# A nanobody against a glycosyltransferase: reading the interface

The starting design is a 120-residue nanobody (VHH): EVQLVESGGGLVQPGGSLRLSCAASGFTASSKYLAWFRQAPGKEREFVAESGRSGLSLYGASVVGRFTMSRDDSKNTVYLQMNSLRAEDTAVYYCAADDRFVFEGDYSYWGQGTLVTVSS

Its target is a glycosyltransferase, or possibly one domain of it: MAKLGIVLATYNEAGNLPVLVETLEELLASADFRVFVVDDNSPDGTSEVAKGLASRYGNISLITRPGKLGLGSALRDGMSAALADGCAYVLTMDADLSHAPQDVPRLLGL

Co-folded model of the target and the binder:
């Protein structure tokens, strides 16, 4: 399976991020993928939560930005990191994390 | 009858931009997965991008950061905005639709294609 990069642009998602990442790790356990969390220096500690997840799962990269620089630029930063990591495909997900991660396997034909 | 009609192709200089449109009829575009593929002469068809209903967007590495999909459900139309075009982007671009997404291009419905030529 070709390597997949999943780009998550975050701001104040400390509560939602663990559930989303844990679900992706379960659903995509057989896939070659990496999650790129781009956090805009969230005051609620989202970056610290992401660091904990990265220690736990080994396939998570965190990019911390000094503040809110806009969704478009966050996605571009994450996409650049995914390309540098050799991902053949890049999936973007909304920053509010309101989507069910169960759609990702269907996107991959699983 | 389900139909997909691509438009917006043409000749453009390297570094230029072009917007492709895929007008759907015979079904509601928001009810299906819509993807763009491209094929250069003598090459296999290549996945370009897909946009589903759930706010997820998938791009092939060769177009990441340069191409963006969008949808206008009021016009039953999907767009591919192509920026920073390169000679290697020269191809016939096809819109495809299915109830499921497939990387390999096994889609039920295909348009006739629109030619994009990037001339250096």
């Amino acid at each position: 399976m070709a390597k997949l990069g999943i780009v998550l642009a975050t701001y104040n998602e400390a509560g939602n991020l663990p559930v989303l990442v844990e679900t992706l790790e379960e659903l995509l356990a057989s896939a070659d993928f990496r999650v790129f969390v781009v956090d805009d220096n969230s005051p609620d500690g989202t970056s610290e939560v992401a660091k904990g997840l990265a220690s736990r799962y080994g396939n998570i990269s965190l990019i911390t930005r000094p503040g809110k620089l806009g969704l478009g630029s966050a996605l571009r930063d994450g996409m650049s990191a995914a390309l540098a990591d050799g991902c053949a495909y890049v999936l973007t997900m909304d920053a509010d994390l309101s989507h069910a991660p169960q759609d990702v396997p269907r996107l991959l034909g699983l | 009858e389900v139909q997909l009609v691509e438009s917006g192709g043409g000749l453009v200089q390297p570094g230029g931009s072009l917007r492709l449109s895929c007008a759907a009829s015979g079904f509601t575009a928001s009810s299906k997965y819509l993807a763009w593929f491209r094929q250069a002469p003598g090459k296999e068809r290549e996945f370009v991008a897909e946009s589903g209903r759930s706010g997820l967007s998938l791009y092939g590495a060769s177009v990441v950061g340069r191409f963006t999909m969008s949808r206008d459900d009021s016009k039953n139309t999907v767009y591919l905005q192509m920026n920073s075009l390169r000679a290697e982007d020269t191809a016939v671009y096809y819109c495809a639709a299915d109830d499921r997404f497939v990387f390999e291009g096994d889609y039920s419905y295909w348009g006739q294609g629109t030619l994009v030529t990037v001339s250096s």

Every structure and binding outcome here is a computational prediction, and none comes from an experiment. Residues are numbered sequentially along each chain, not by an antibody scheme.

The binder's CDR2 lies along a target strand, with binder Ser57, Tyr59 and framework Ala61 making backbone hydrogen bonds to target Thr92, Val90 and Ala88. Binder Leu56 and Leu58 cover target Met93 and Leu91, while framework Phe47 and Val64 add hydrophobic contacts. Binder Tyr33 in CDR1 and Phe101 and Phe103 in CDR3 rest against the target's helical stretch from Arg106 to Leu108. This is the first working design, and each variant is built on and compared with the working design of the moment.

## CDR2 and the neighboring aromatic residues

If we make S54R/Y59H, do we lose affinity? No, predicted affinity is kept. Binder Ser54 hydrogen-bonds to target His99 and Asp103. Arginine instead leans on His99 and forms a salt bridge with Asp103, but it also approaches target Arg106, whose like charge may offset the benefit. Binder His59 retains the backbone bond to target Val90. Neither mutation is carried forward.

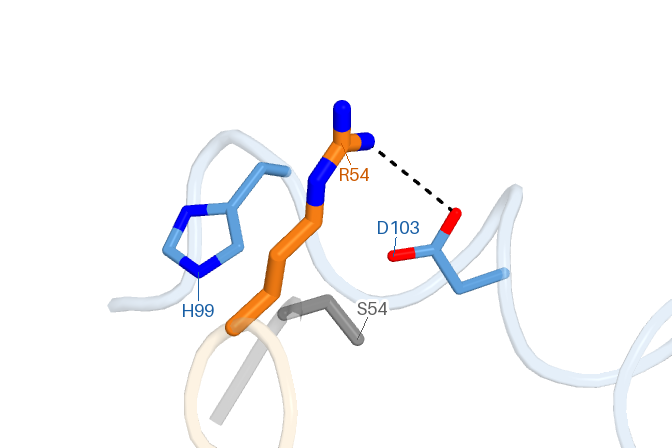
S54R beside target His99 and Asp103, with the old side chain in gray, the new one in orange and target residues in blue. Throughout, dashed lines are the polar contacts of just the one model drawn; a bond that most other predictions lack is treated as absent in the text.

What does S57N/L58F/F101I do to the interaction with the target? It loosens the modelled interaction, so the working design stands. Binder Asn57 keeps the backbone bond to target Thr92, Ile101 still meets target Leu107, and Phe58 reaches target Leu4 as well as Leu91. However, binder Tyr33 leaves target Arg106, and binder Leu56 leaves target Leu107. The bulkier residue at 58 may unsettle its neighbors, though its effect is not isolated.

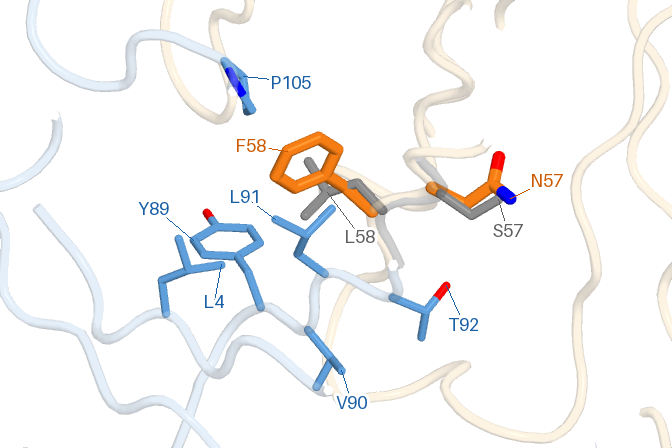
L58F and S57N with target Leu4, Tyr89, Val90, Leu91 and Thr92.

Does Y33F/S54A/L58F make this a better or a worse binder? A worse one, by prediction, and it is set aside. Binder Ala54 gives up serine's hydrogen bonds to target His99 and Asp103, and Phe33 trades target Arg106 for Gly109. Binder Leu56 also loses contact with target Asp103. Binder Phe58 adds target Leu4 and Leu108, and Glu104 gains a hydrogen bond to target Tyr89, but these additions apparently do not compensate.

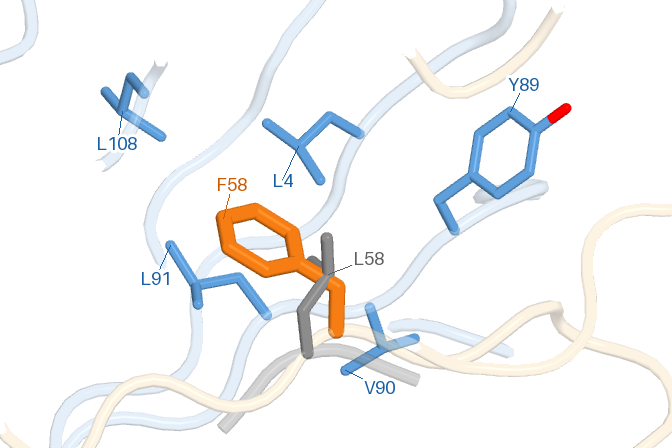
L58F among target Leu4, Tyr89, Leu91 and Leu108.

Does G55Y/F101L cost us affinity? No, computed affinity stays about level. Binder Gly55 only grazes the target, whereas tyrosine lies against target Asp94 and His99 and hydrogen-bonds to Asp103. Binder Leu101 keeps target Leu107 and picks up Arg106, which binder Tyr33 releases. The extra contacts bring no clear advantage, and the working design is unchanged.

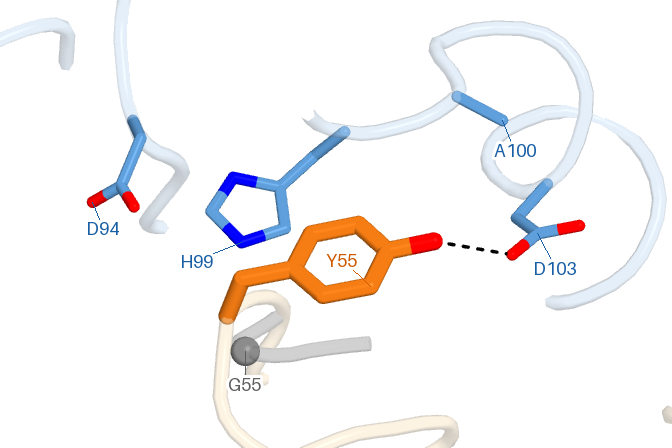
G55Y with target Asp94, His99, Ala100 and Asp103.

How does S54N/F101L affect the interaction? Not notably; the predicted interaction holds. Binder Asn54 rests on target His99 without serine's hydrogen bonds, while Leu101 again touches target Arg106 and Leu107. This suggests that binder position 101 does not need an aromatic ring. The variant is not adopted.

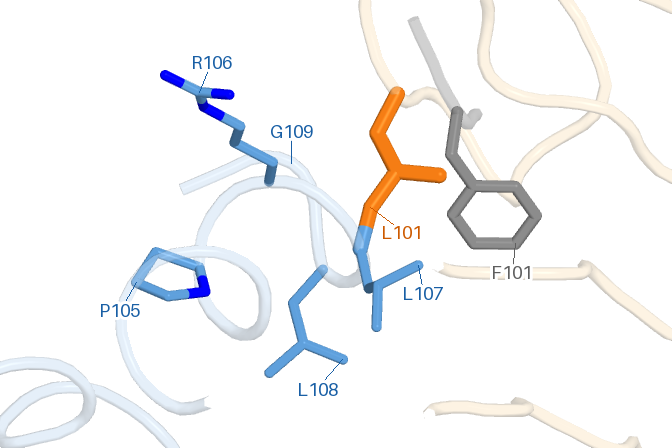
F101L against the target stretch from Pro105 to Gly109.

Is the binder better or worse with Y33F/S57F/F103R? It is predicted to be better, and this becomes the working design. Binder Phe33 keeps tyrosine's contacts with target Arg106 and Leu107, and Phe57 keeps the backbone bond to target Thr92. Binder Arg103 merely brushes target Tyr89, where phenylalanine sits against both Tyr89 and Leu108. These contacts do not explain the gain, and no single mutation can take the credit.

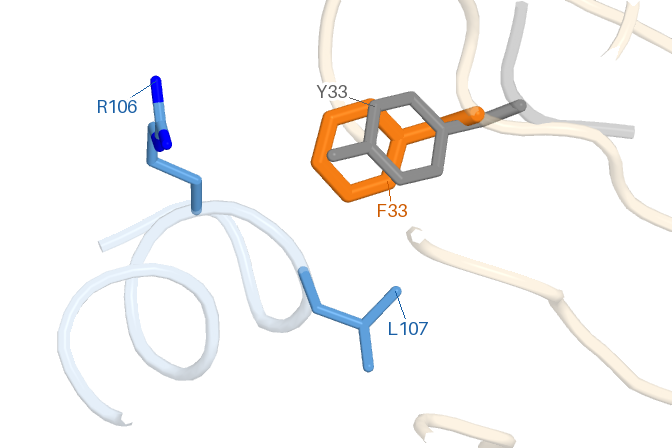
Y33F next to target Arg106 and Leu107.

## Around target His99, Asp103 and Arg106

If we introduce E50F/R53K, do we lose affinity? Yes, predicted affinity falls, and both mutations are dropped. Binder Arg53 forms a salt bridge with target Asp103, despite lying near target Arg106, while lysine finds no lasting partner. Binder Phe50 touches target Leu107 as glutamate does, but binder Phe33 loses target Arg106 and Leu107, and binder Leu56 loses target Asp103. The missing salt bridge, crowding by the new ring, or both could be responsible.

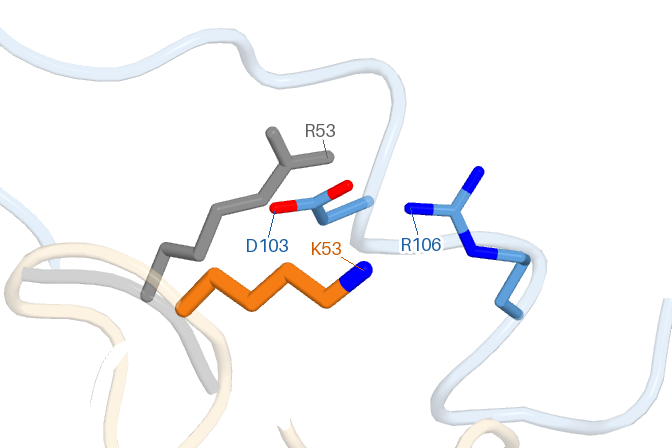
R53K near target Asp103 and Arg106.

What happens to the interaction with S54R/V102T? It tightens in the model, and both mutations join the working design. Binder Arg54 only skims target His99, giving up serine's backbone hydrogen bond to it. Neither valine nor threonine at binder position 102 touches the target consistently, so the contacts leave this improvement unexplained.

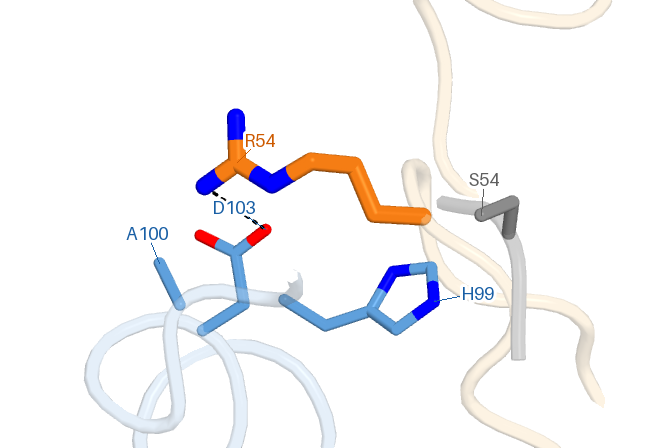
S54R with target His99, Ala100 and Asp103.

Would you expect a better or a worse binder from F33Y/F101E? Neither; it is predicted to stay comparable. Binder Tyr33 keeps target Arg106 and Leu107 and adds packing and a hydrogen bond with Asp103. Binder Glu101 abandons phenylalanine's contacts with target Leu107 and Leu108. A gain and a loss may cancel, or both may matter little. The working design keeps both phenylalanines.

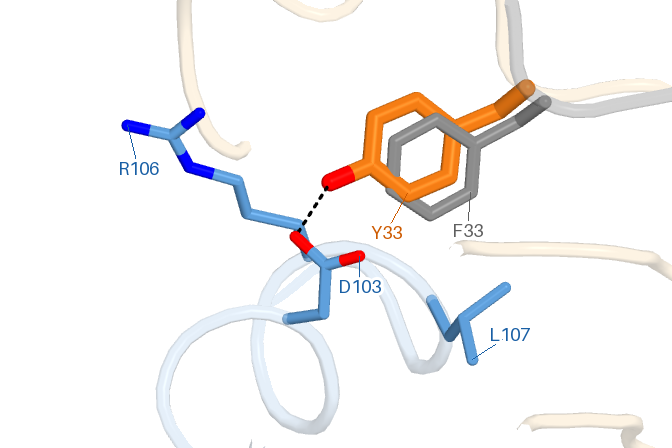
F33Y beside target Asp103, Arg106 and Leu107.

## The target strand and its surroundings

Do we give up affinity with L58S/R103K? Yes, predicted affinity falls steeply, and the variant is discarded. In the working design, binder Leu58 nestles among target Leu91, Leu107 and Leu108, while binder Arg103 now lies against target Tyr89 and hydrogen-bonds to the Leu108 backbone. The variant cannot be placed reliably on the target, so its contacts are unknown. A small polar serine would plausibly suit that leucine cluster poorly, though the lysine may contribute.

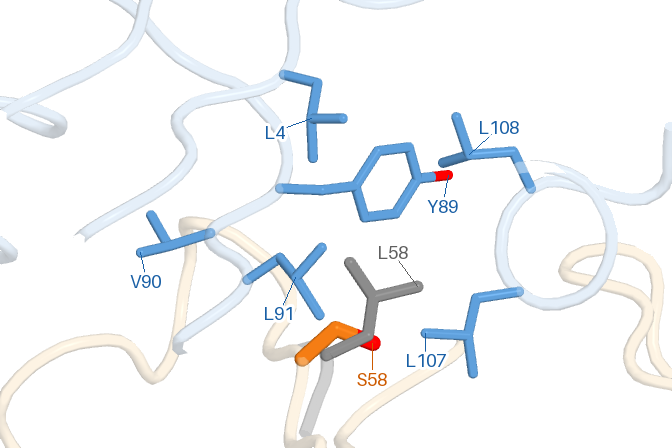
L58S with target Tyr89, Leu91, Leu107 and Leu108.

What does R54S/D106G do to the interaction? Nothing notable; the computed interaction holds, and the working design stays. Binder Ser54 regains its backbone hydrogen bond to target His99, and binder position 106 has no stable target contact either way. Arginine at 54 therefore looks dispensable, which hints that V102T matters in the earlier gain, although D106G clouds the comparison.

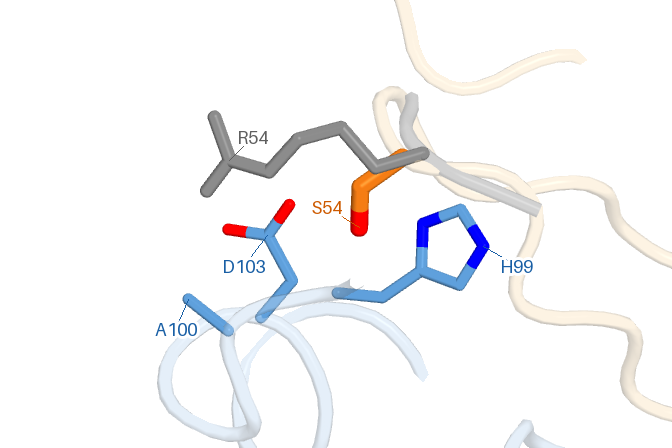
R54S near target His99, Ala100 and Asp103.

Does Y59L/R103F turn this into a better or a worse binder? A far worse one, according to the prediction, so it is not kept. Binder Leu59 preserves the backbone bond to target Val90 but loses tyrosine's contact with Met79. Binder Phe103 touches target Met1 and Tyr89, but its side chain cannot replace arginine's hydrogen bond to the target Leu108 backbone. Either loss could matter.

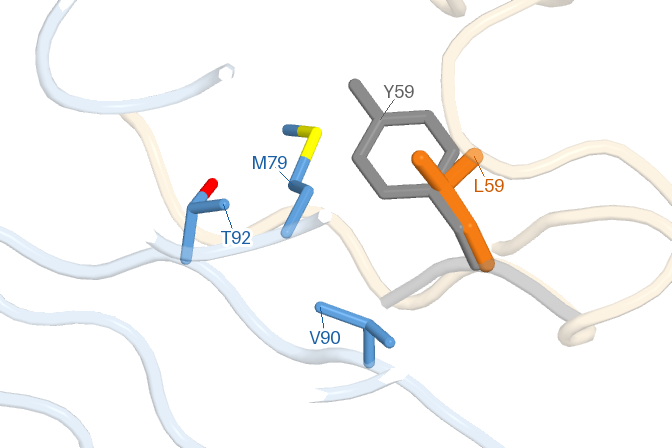
Y59L with target Met79, Val90 and Thr92.

If we make Y59V/D99N, does affinity drop? No, it is expected to hold. Binder Val59 also loses target Met79, but keeps the backbone bond to Val90 and packs against that residue. Binder Asn99 lacks aspartate's backbone hydrogen bond to target Arg106. Since tyrosine is replaceable here, R103F may account for the preceding loss, unless strand-favoring valine simply fits better than leucine. The working design remains as it is.

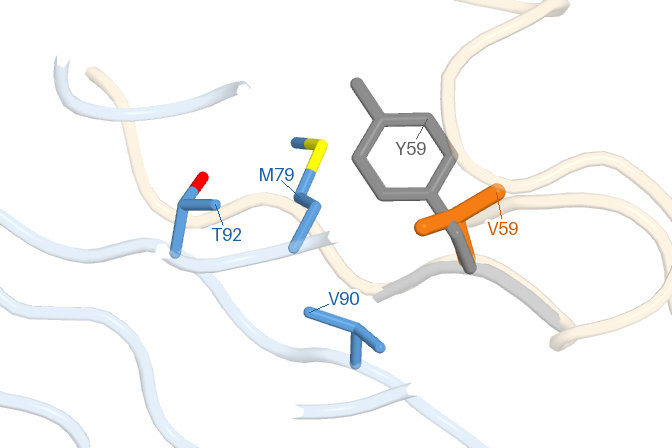
Y59V with target Met79, Val90 and Thr92.

## Target Leu91 and the C-terminal stretch

How does the interaction respond to G52L/E104F? It is predicted to tighten, and the variant becomes the working design. Binder Gly52 hardly reaches target Leu107, whereas leucine contacts target Leu91, Asp103 and Arg106. Binder Glu104 has no steady partner, but Phe104 makes a backbone-to-backbone bond with target Arg106 and lies against Arg106, Gly109 and Leu110. Both mutations plausibly fill unused space, and their shares cannot be separated.

Neighbors shift too. Binder Arg53 gains a hydrogen bond to target Gln102, Leu58 exchanges target Leu108 for Leu110, Tyr59 exchanges target Met79 for Thr92, and Glu50 leaves target Leu107.

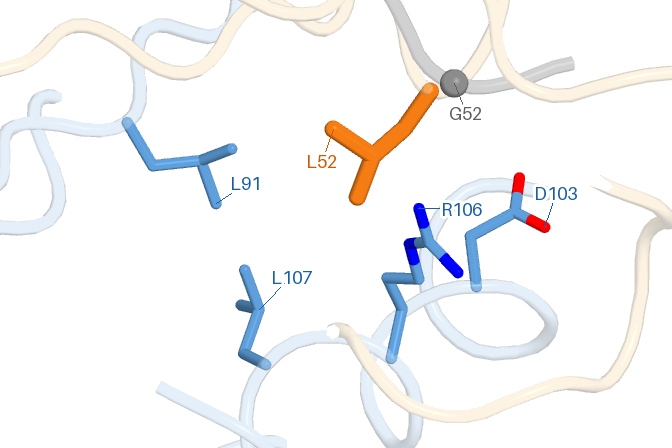
G52L among target Leu91, Asp103, Arg106 and Leu107.

Is L56I/R103Q a change for the better or the worse? Neither; modelled binding is comparable, and the mutations are not retained. Binder Ile56 covers target Leu91, Met93 and Ala100 just as leucine does. Binder Gln103 matches arginine's current backbone bond to target Arg106 and its contact with Leu108, so a positive charge seems unnecessary there. Binder Leu58 loses target Leu107 without evident cost.

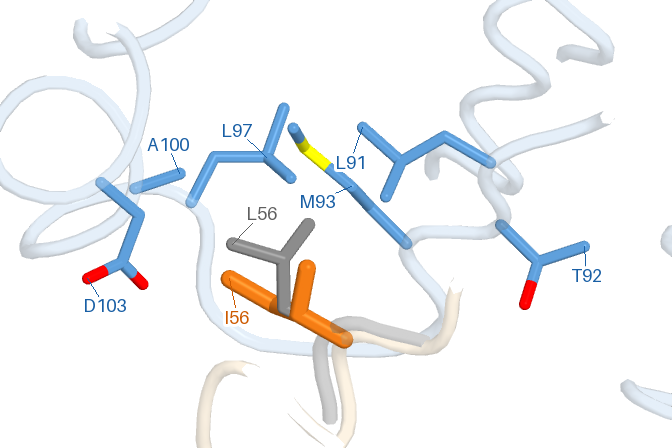
L56I with target Leu91, Met93, Leu97 and Ala100.

Would L56S/F104N lose us affinity? Yes, computed affinity falls sharply, and the working design stands. Binder Ser56 only grazes the target from Leu91 to Asp94. Binder Asn104 loses the backbone bond to target Arg106 and keeps just a faint touch on Gly109. Other links disappear as well: binder Leu52 with target Arg106, binder Arg53 with target Gln102, and the backbone bond from binder Gly55 to target Asp94. Removing two hydrophobic anchors together probably loosens their surroundings.

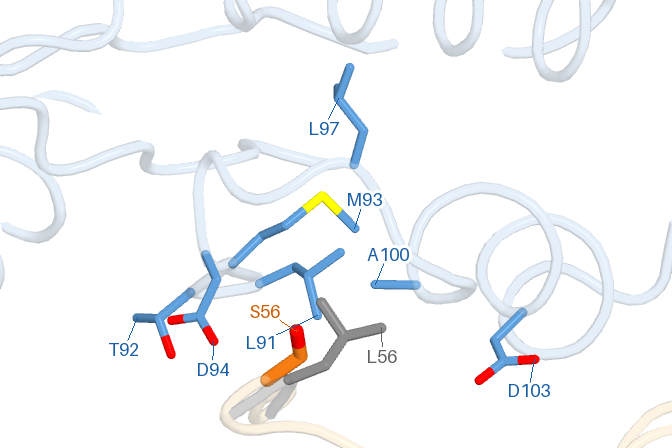
L56S beside target Leu91, Thr92, Met93, Asp94 and Ala100.

What does L58M/R100Y do to the hold on the target? It loosens the predicted interaction greatly, and neither mutation is kept. Binder Met58 retains target Leu91 but moves from Leu107 and Leu110 to Tyr89 and Leu108. Binder Tyr100 loses arginine's salt bridge with target Asp103 and finds no replacement. The salt bridge from binder Glu50 to target Arg106 also breaks, as does the bond from binder Arg53 to target Gln102. Binder Phe33 and Glu50 settle on target Leu107 instead. Lost charge pairing is a likely cause, though altered packing at 58 may share the blame.

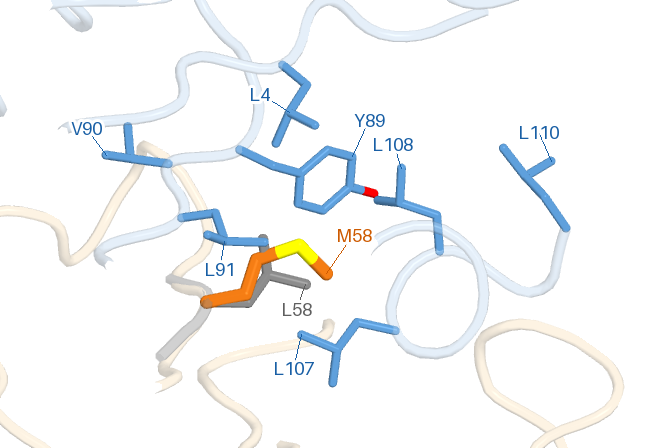
L58M among target Tyr89, Leu91, Leu107, Leu108 and Leu110.

Does L52Y/R53Y yield a better or a worse binder? A much worse one in the model, and it is not adopted. Binder Tyr52 touches only target Asp103, losing Leu91 and Arg106. Binder Tyr53 lies against target His99 and Ala100, but loses Gln102 and replaces the Asp103 salt bridge with a hydrogen bond. Binder Asp98 and Thr102 also let go of target Arg106. Despite new contacts with target Leu107 and Met79 elsewhere, the two bulky, neutral rings appear to disrupt this charged region.

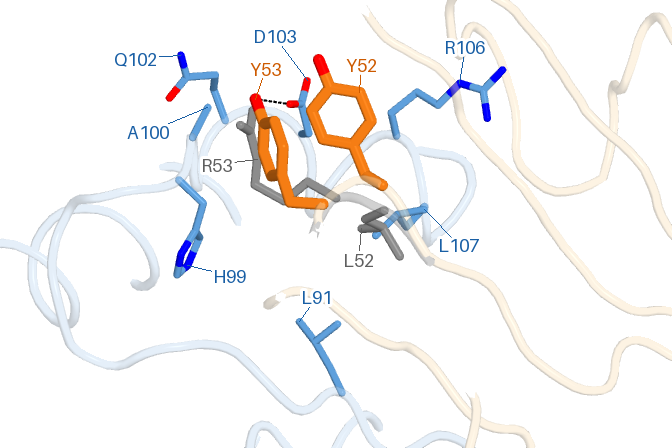
L52Y and R53Y with target Leu91, His99, Gln102, Asp103 and Arg106.

## The whole interface

The best design overall carries Y33F/G52L/S54R/S57F/V102T/F103R/E104F. It is predicted to bind far better than the start, and its interface is modelled with confidence.

Its sequence is: EVQLVESGGGLVQPGGSLRLSCAASGFTASSKFLAWFRQAPGKEREFVAESLRRGLFLYGASVVGRFTMSRDDSKNTVYLQMNSLRAEDTAVYYCAADDRFTRFGDYSYWGQGTLVTVSS

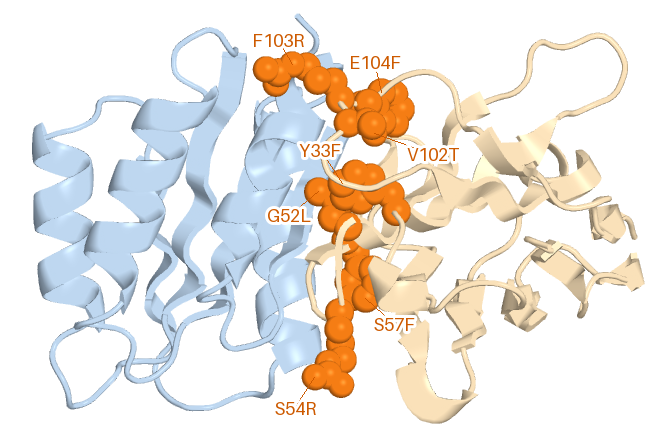
The whole final complex, with the target in pale blue, the binder in pale orange and side chains that differ from the start as orange spheres.

The predictions favor a binder whose backbone at positions 55, 57, 59 and 61 pairs with target Asp94, Thr92, Val90 and Ala88. The bonds at 57 and 59 survive varied side chains, but do not by themselves guarantee a good result. Beside them, the target's surface around Leu91 and Met93 favors branched hydrophobic residues: leucine at binder positions 52 and 58, and leucine or isoleucine at 56. Binder Phe104 covers the target's C-terminal end, while framework Phe47 meets target Tyr89 and Val64 meets target Met79 and Leu83.

The charged patch favors complementary partners, with binder Arg53 and Arg100 facing target Asp103, and binder Glu50 and Asp98 facing target Arg106, supported by hydrogen bonds from binder Thr102 and Tyr107. Binder position 103 accepts arginine or glutamine, and positions 54 and 101 appear fairly tolerant.

Because the mutations come in combinations, each warning is an inference. The predictions disfavor small polar residues at binder positions 56, 58 and 104, phenylalanine or methionine at 58, aromatic rings at 50, 52 and 103, and replacing either arginine that pairs with target Asp103.